Mutating a minibinder against the DED domain of CASP8 and FADD-like apoptosis regulator

Target, the DED domain of this protein from Pongo abelii: DYRVLMAEIGEDLDKSDVSSLIFLMKDYMGRGKISKEKSFLDLVVELEKLNLVAPDQLDLLEKCLKNIHRIDLKTKIQK

Starting minibinder, 68 residues: SSPAERRAARVRAVRLSPAQERKVARISRALFRHYRKRPPGGMSDAEIRRMVRRMARDAVARRILAAQ

Predicted complex (target, then binder):
């Protein structure tokens, strides 16, 4: 289940991981409103609204996870 | 019984460590927050809690089986 996978990944990320992801995602989202208190699931929802992430479109998320040195979580996303 | 039914039975039989139970609880809380915003089929909070607990537990159990 896609939503469960996102929740699982979010619970494996610490706060600095999430902050790093938000920083990287700003290049793709523009200066849109991303609250500093957003959870990983909230971030995923915002990216879905922008058509940057979908159940069949996870390339951006995989790339960002690799860039923050969480290849273990990138592997969880890969089928 | 079918292969799918046997796999489901194996998932149900997985024993979780206390650390894995804590992970199930964390995933369950994250999913509860998400689903209570727009409850599927008008589910009560209690119904959502039961659903997300099963979803999270099964996800953790499947990870354990895949690692064997």
């Amino acid at each position: 289940d896609y939503r469960v996978l996102m929740a699982e990944i979010g619970e494996d990320l610490d706060k600095s991981d999430v902050s790093s992801l938000i920083f990287l995602m700003k290049d793709y989202m523009g200066r849109g409103k991303i609250s500093k208190e957003k959870s990983f699931l909230d971030l995923v929802v915002e990216l879905e609204k922008l058509n940057l992430v979908a159940p069949d479109q996870l390339d951006l998320l995989e790339k960002c996870l690799k860039n923050i040195h969480r290849i273990d979580l990138k592997t969880k996303i890969q089928k | 019984s079918s292969p799918a039914e046997r796999r489901a039975a194996r998932v149900r039989a997985v024993r979780l460590s206390p650390a894995q139970e804590r992970k199930v609880a964390r995933i369950s809380r994250a999913l509860f927050r998400h689903y209570r915003k727009r409850p599927p089929g008008g589910m009560s909070d209690a119904e959502i809690r039961r659903m997300v607990r099963r979803m999270a537990r099964d996800a953790v159990a499947r990870r354990i089986l895949a690692a064997q």

The site is mostly helical. Target V4, L5, A7, L41 and V45 supply nonpolar surface, alongside basic R3 and acidic D1, E8, E11 and D42, with D1 in a loop. The binder faces it with its second and third helices.

Every structure and outcome here reflects a computed prediction of the interface, and none is a laboratory measurement. Each variant is compared with the parent sequence, the best design up to that point. Residues belong to the binder unless marked as the target's.

What does A30Y do? A30, on helix 2, only grazes target E11 and L41.

Result: The mutation is computed to be strongly unfavorable. The binder can no longer be placed reliably, which suggests that a tyrosine ring is too large for the space.

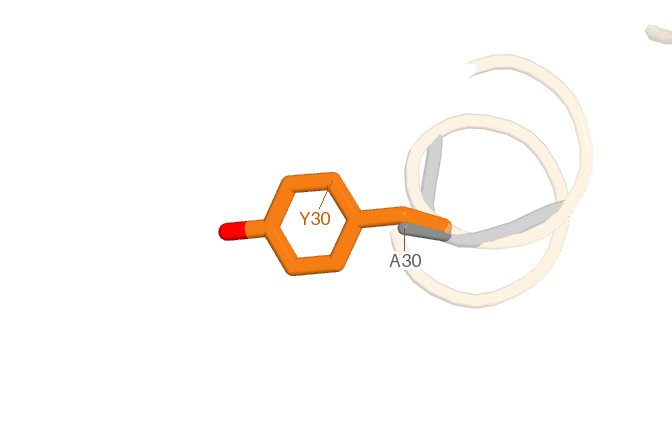
A30Y is shown with the old side chain gray and the new one orange; target residues, blue in close-ups, are not drawn here. Dashes in these pictures mark polar contacts in a single prediction; the description keeps to bonds found in a majority of the models.

What about A30R+H34Y+A59Y? Besides A30's light contacts, H34 on helix 2 rests against target R3, and A59 on helix 3 brushes target V4 and E8.

Result: Predicted binding is much weaker, with no dependable arrangement of the complex. Enlarging two alanines that face the target may crowd the interface, but no single mutation can be blamed.

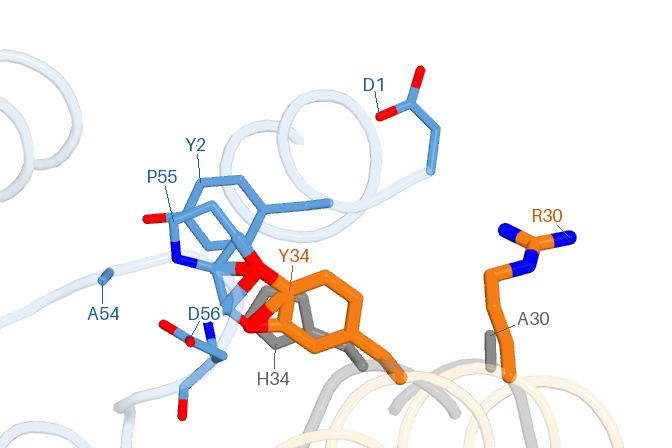
H34Y and A30R appear with target D1, Y2, A54, P55 and D56.

How does R26Y fare? R26, on helix 2, lies against target E11 and forms a salt bridge with it.

Result: It is predicted to impair binding, and the binder's position becomes uncertain. A likely cause is that tyrosine has no positive charge to offer the glutamate.

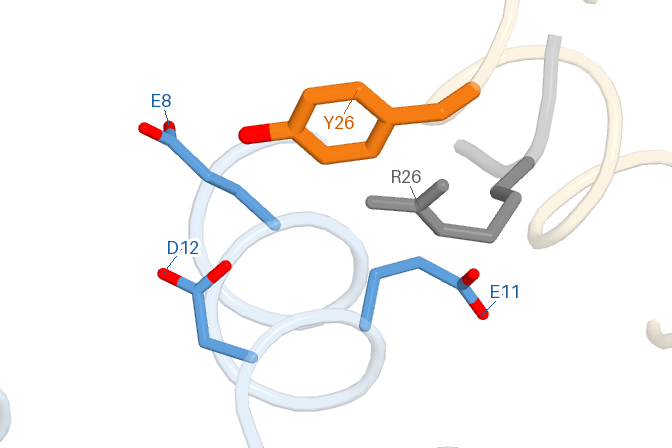
R26Y is shown with target E8, E11 and D12.

What happens with A30F, at the alanine that skims target E11 and L41?

Result: Predicted binding is far weaker, and no reliable pose emerges. Phenylalanine lacks tyrosine's hydroxyl, so the bulk of the ring is the probable problem in both.

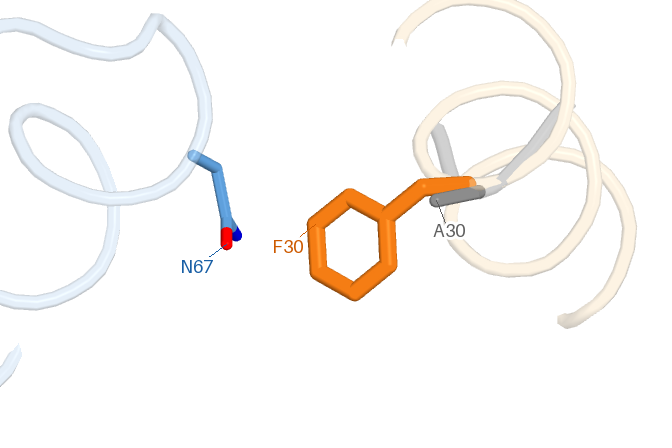
A30F is shown with target N67.

What is the effect of H34F, replacing the histidine that leans on target R3?

Result: It is predicted to improve binding and joins the parent sequence. F34 keeps the contact with target R3 and adds target L41 and V45, whose nonpolar surface probably suits a phenyl ring better than a polar imidazole. Elsewhere, K23 moves its salt bridge from target D12 to E8. A30 settles against target E11, while I27 loses its contact with that residue and R26 its salt bridge.

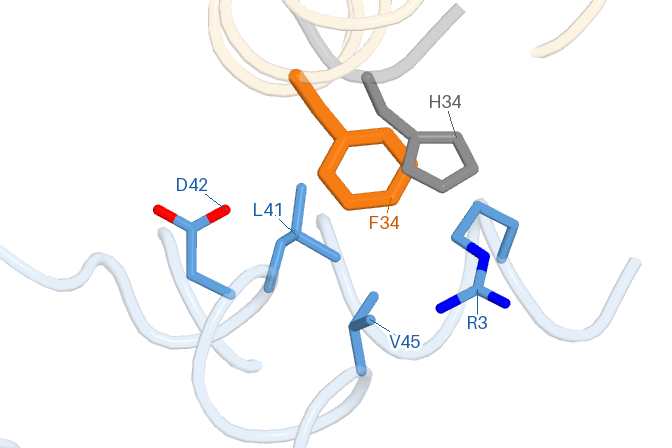
H34F appears with target R3, L41, D42 and V45.

How does I27F+A30V+R62Y compare? On helix 2, I27 sits against target E8 and A30 against target E11, while R62 on helix 3 just reaches target D1.

Result: The combination is computed to be highly unfavorable and leaves the pose unresolved. One of the new aromatic rings may fit poorly, though the individual effects cannot be separated.

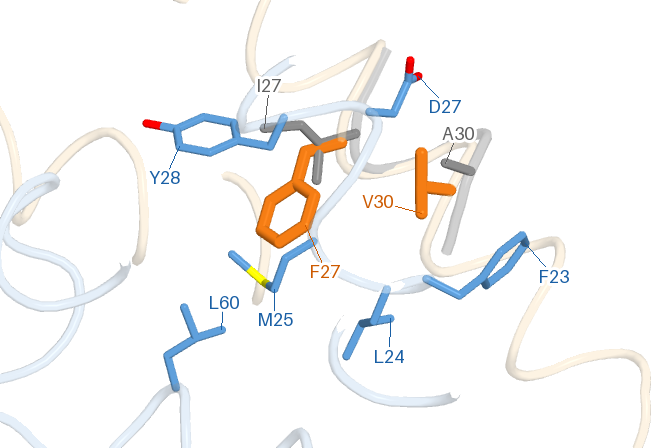
I27F and A30V appear with target F23, L24, M25, D27, Y28 and L60.

And I27L+A30V+R38N? This changes the same residues facing target E8 and E11, plus loop residue R38, which forms a salt bridge with target D42.

Result: Predicted binding is essentially unchanged, so the parent sequence stays. L27 contacts target A7 as well as E8, V30 meets target E11, and R62 pairs with target D1. N38 has no lasting contact, so gains and losses may cancel.

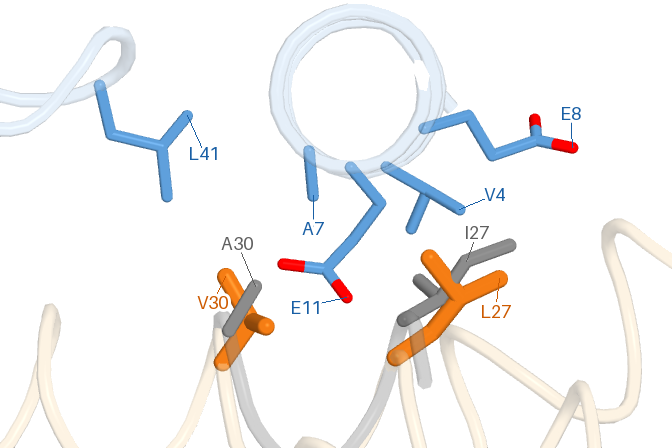
I27L and A30V appear with target V4, A7, E8, E11 and L41.

What comes of E21R+K23H+A30V, all on helix 2? E21 makes no consistent contact, and A30 touches target E11. K23 forms a salt bridge with target E8 but lies near the similarly charged target K76.

Result: Predicted binding is much stronger, and all three mutations are carried forward. H23 lies against target E8 and hydrogen bonds to it, V30 contacts target E11, and R21 stays off the interface. I27 also gains target A7, and R62 a salt bridge with target D1. A mostly neutral histidine plausibly relieves repulsion from target K76, although this variant alone cannot assign the credit.

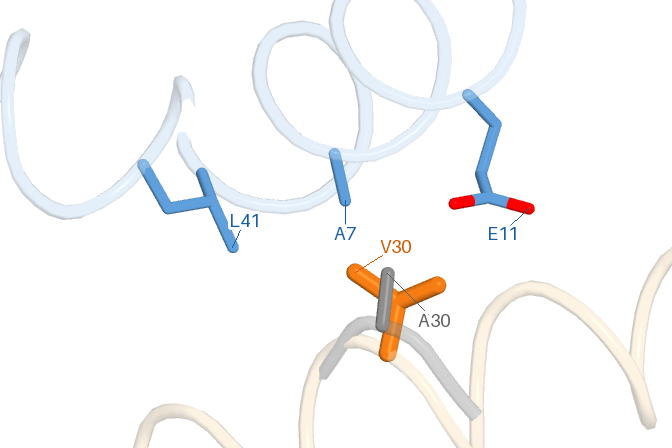
A30V is shown with target A7, E11 and L41.

What does F34Y do to the ring nestled against target R3, L41 and V45?

Result: The change is computed to be unfavorable. Y34 keeps the same partners and Y35 gains target R3, so the contacts do not explain the loss. A polar hydroxyl may be costly beside this nonpolar patch, in keeping with the preference for phenylalanine over histidine.

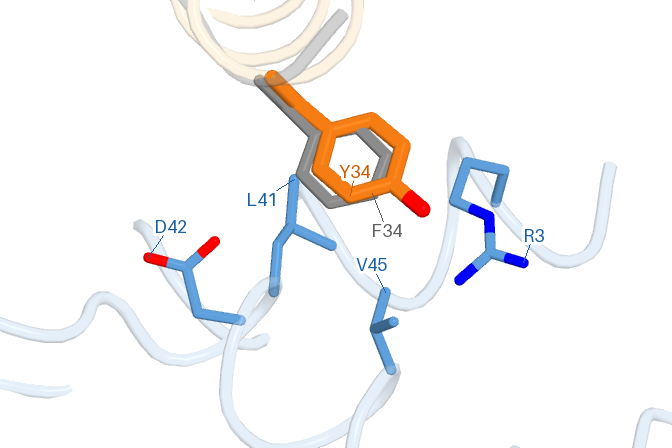
F34Y appears with target R3, L41, D42 and V45.

How does R7E fare? R7 is on helix 1, without a regular partner on the target.

Result: The mutation is computed to be neutral and is not kept. E7 also stays clear of the target, which probably explains why reversing the charge matters little. M55 gains contact with target R3, while R62 loses its salt bridge with target D1.

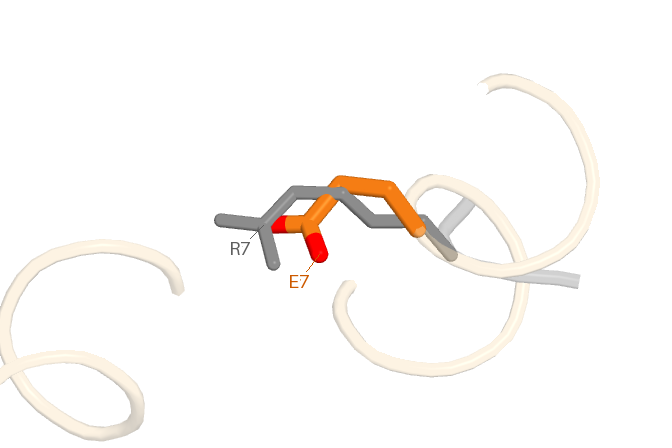
R7E is shown, with no target residue drawn.

What happens with R21E+V30R+R63E? R21 is off the interface, V30 rests on target E11, and R63 on helix 3 forms a salt bridge with target E8.

Result: The set is predicted to impair binding severely, and the binder has no trustworthy placement. E63 could repel target E8, and arginine may be too large at position 30, but neither effect is isolated.

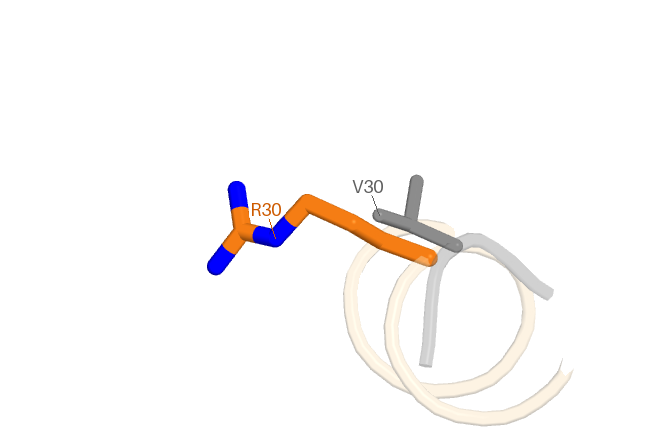
V30R is shown, with no target residue drawn.

What about K37E? K37, on helix 2, forms a salt bridge with target D42.

Result: Predicted binding is weaker. E37 holds no steady contact, as expected of one acid facing another. R38 pairs with target D42 instead, L31 meets target V4 and Y35 meets target R3, but these apparently do not make up the loss.

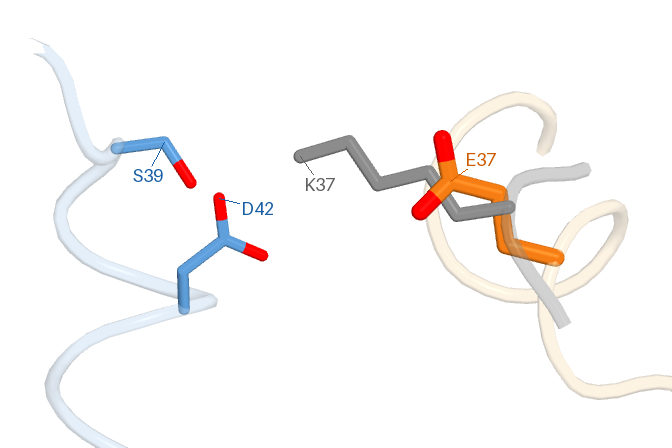
K37E is shown with target S39 and D42.

What is the effect of H23K, which restores lysine where histidine touches and hydrogen bonds to target E8?

Result: The reversal is computed to be strongly unfavorable. K23 regains its salt bridge with target E8 but again lies close to target K76. This isolates histidine as an important contributor and suggests that the repulsion outweighs the salt bridge.

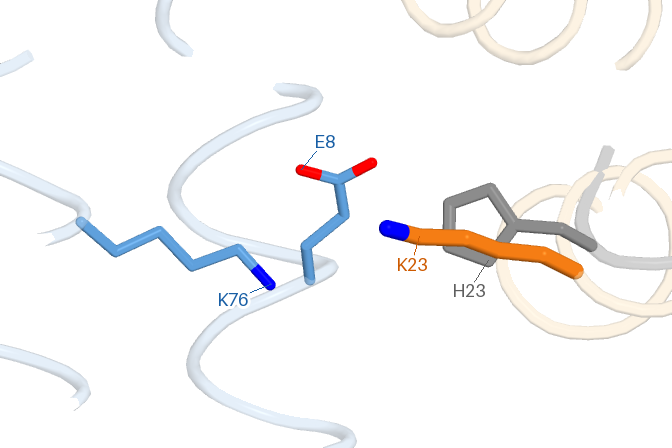
H23K is shown with target E8 and K76.

How does A25R compare? A25 is on helix 2 and has no sustained contact with the target.

Result: Predicted binding is about the same, and alanine stays. R25 finds no partner either, so the added charge seems to go unused. Y35 gains target R3, while the salt bridge between R62 and target D1 lapses.

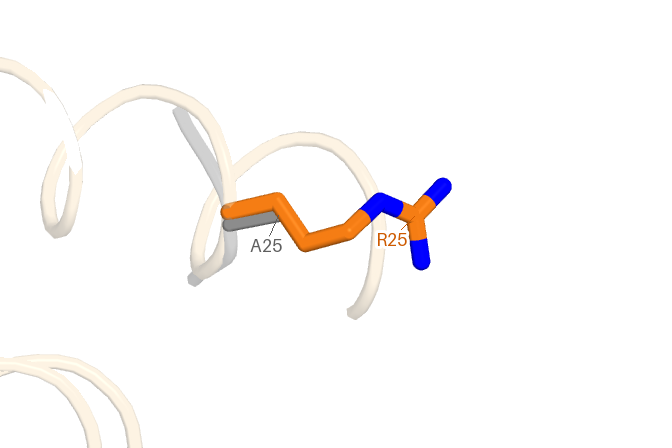
A25R is shown, with no target residue drawn.

What does Y35Q do? In the parent sequence, Y35 on helix 2 makes only glancing contact with target R3.

Result: It is predicted to impair binding greatly, and the pose becomes unreliable. So light a contact does not explain this. The ring may help hold the binder's own helices in place.

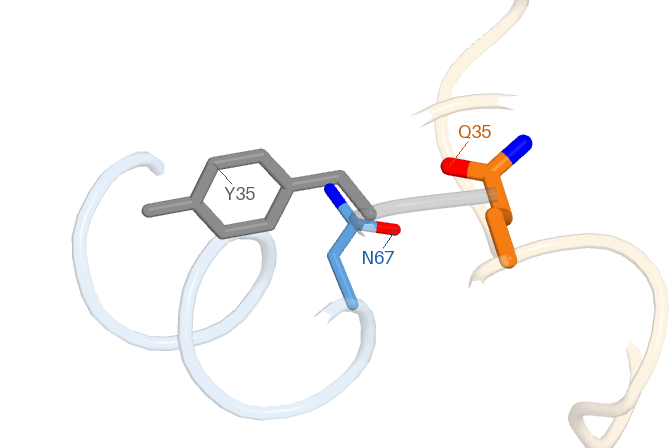
Y35Q is shown with target N67.

What comes of R54Q+A56V, on helix 3? R54 has no stable target contact, and A56 scarcely reaches target V4.

Result: The pair is computed to be slightly favorable and enters the parent sequence. V56 and L31 now both press against target V4, while Q54 remains off the interface. Closer nonpolar packing is the likely reason, though the two mutations are not separated.

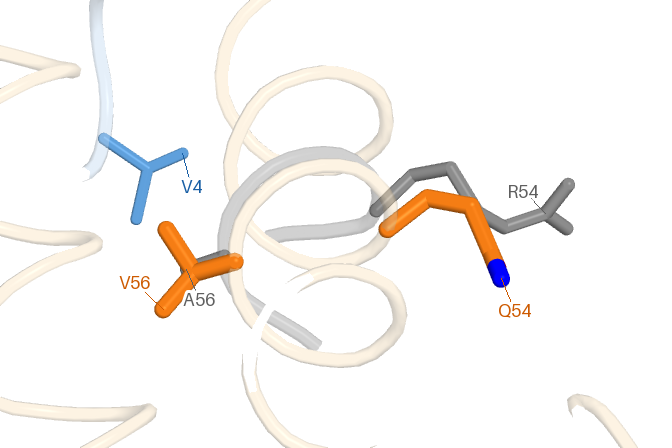
A56V and R54Q appear with target V4.

And M55D, at the helix 3 methionine that lies against target V4?

Result: Predicted binding hardly changes, and methionine is retained. D55 only brushes target V4. Perhaps L31 and V56 cover that valine well enough to make the methionine dispensable.

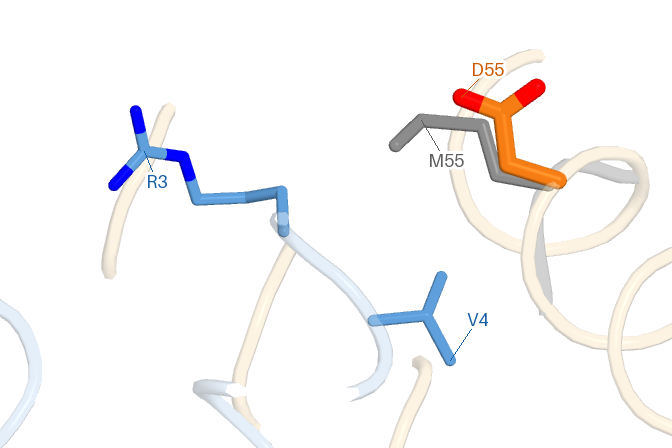
M55D is shown with target R3 and V4.

How does R7L+A13R+V56A fare? R7 and A13, on helix 1, lack steady target contacts, while V56 sits against target V4.

Result: Predicted binding is weaker. A56 barely reaches target V4, and L31 shifts from there to target R3. Y35 also gains target R3, and V30 gains target A7. The loss supports a role for packing around target V4, although the helix 1 mutations could contribute.

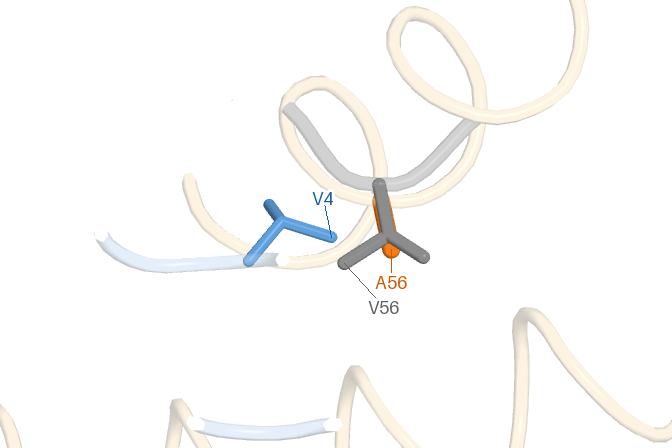
V56A is shown with target V4.

The best design overall carries E21R+K23H+A30V+H34F+R54Q+A56V. Its predicted binding is much stronger than that of the starting design, and its interface is modelled with moderate confidence.

Final sequence: SSPAERRAARVRAVRLSPAQRRHVARISRVLFRFYRKRPPGGMSDAEIRRMVRQMVRDAVARRILAAQ

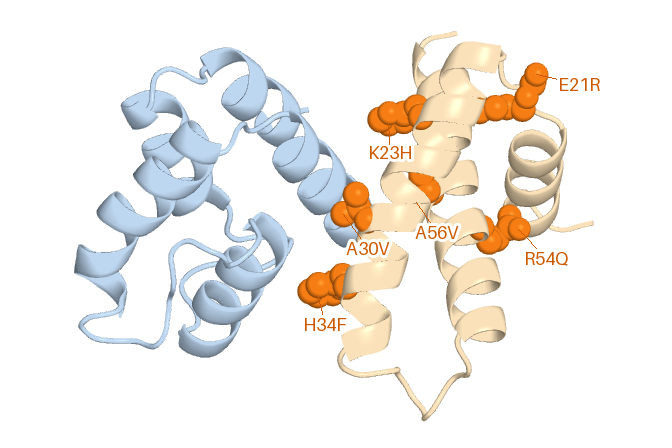
The whole final complex has the target in pale blue and the binder in pale orange, with side chains that differ from the start as orange spheres.

What does this target want from a binder? The predictions favor closely fitted nonpolar side chains: phenylalanine at 34 against target L41 and V45, I27 and L31 over target A7, and L31, V56 and A59 around target V4. Position 30, facing target E11, accommodates a small residue such as alanine or valine. Tyrosine is favored over glutamine at 35 despite little direct contact, whereas positions 7, 25 and 55 tolerate the single mutations tried.

The predictions also favor positive charges opposite the target's acids: R26 for target E11, K37 for target D42 and, less certainly, R63 for target E8. At position 23, near target K76, they prefer a histidine that hydrogen bonds to target E8. They argue against lysine at 23, tyrosine at 26, bulky residues at 30, polar rings at 34, and an acid at 37 or, probably, at 63.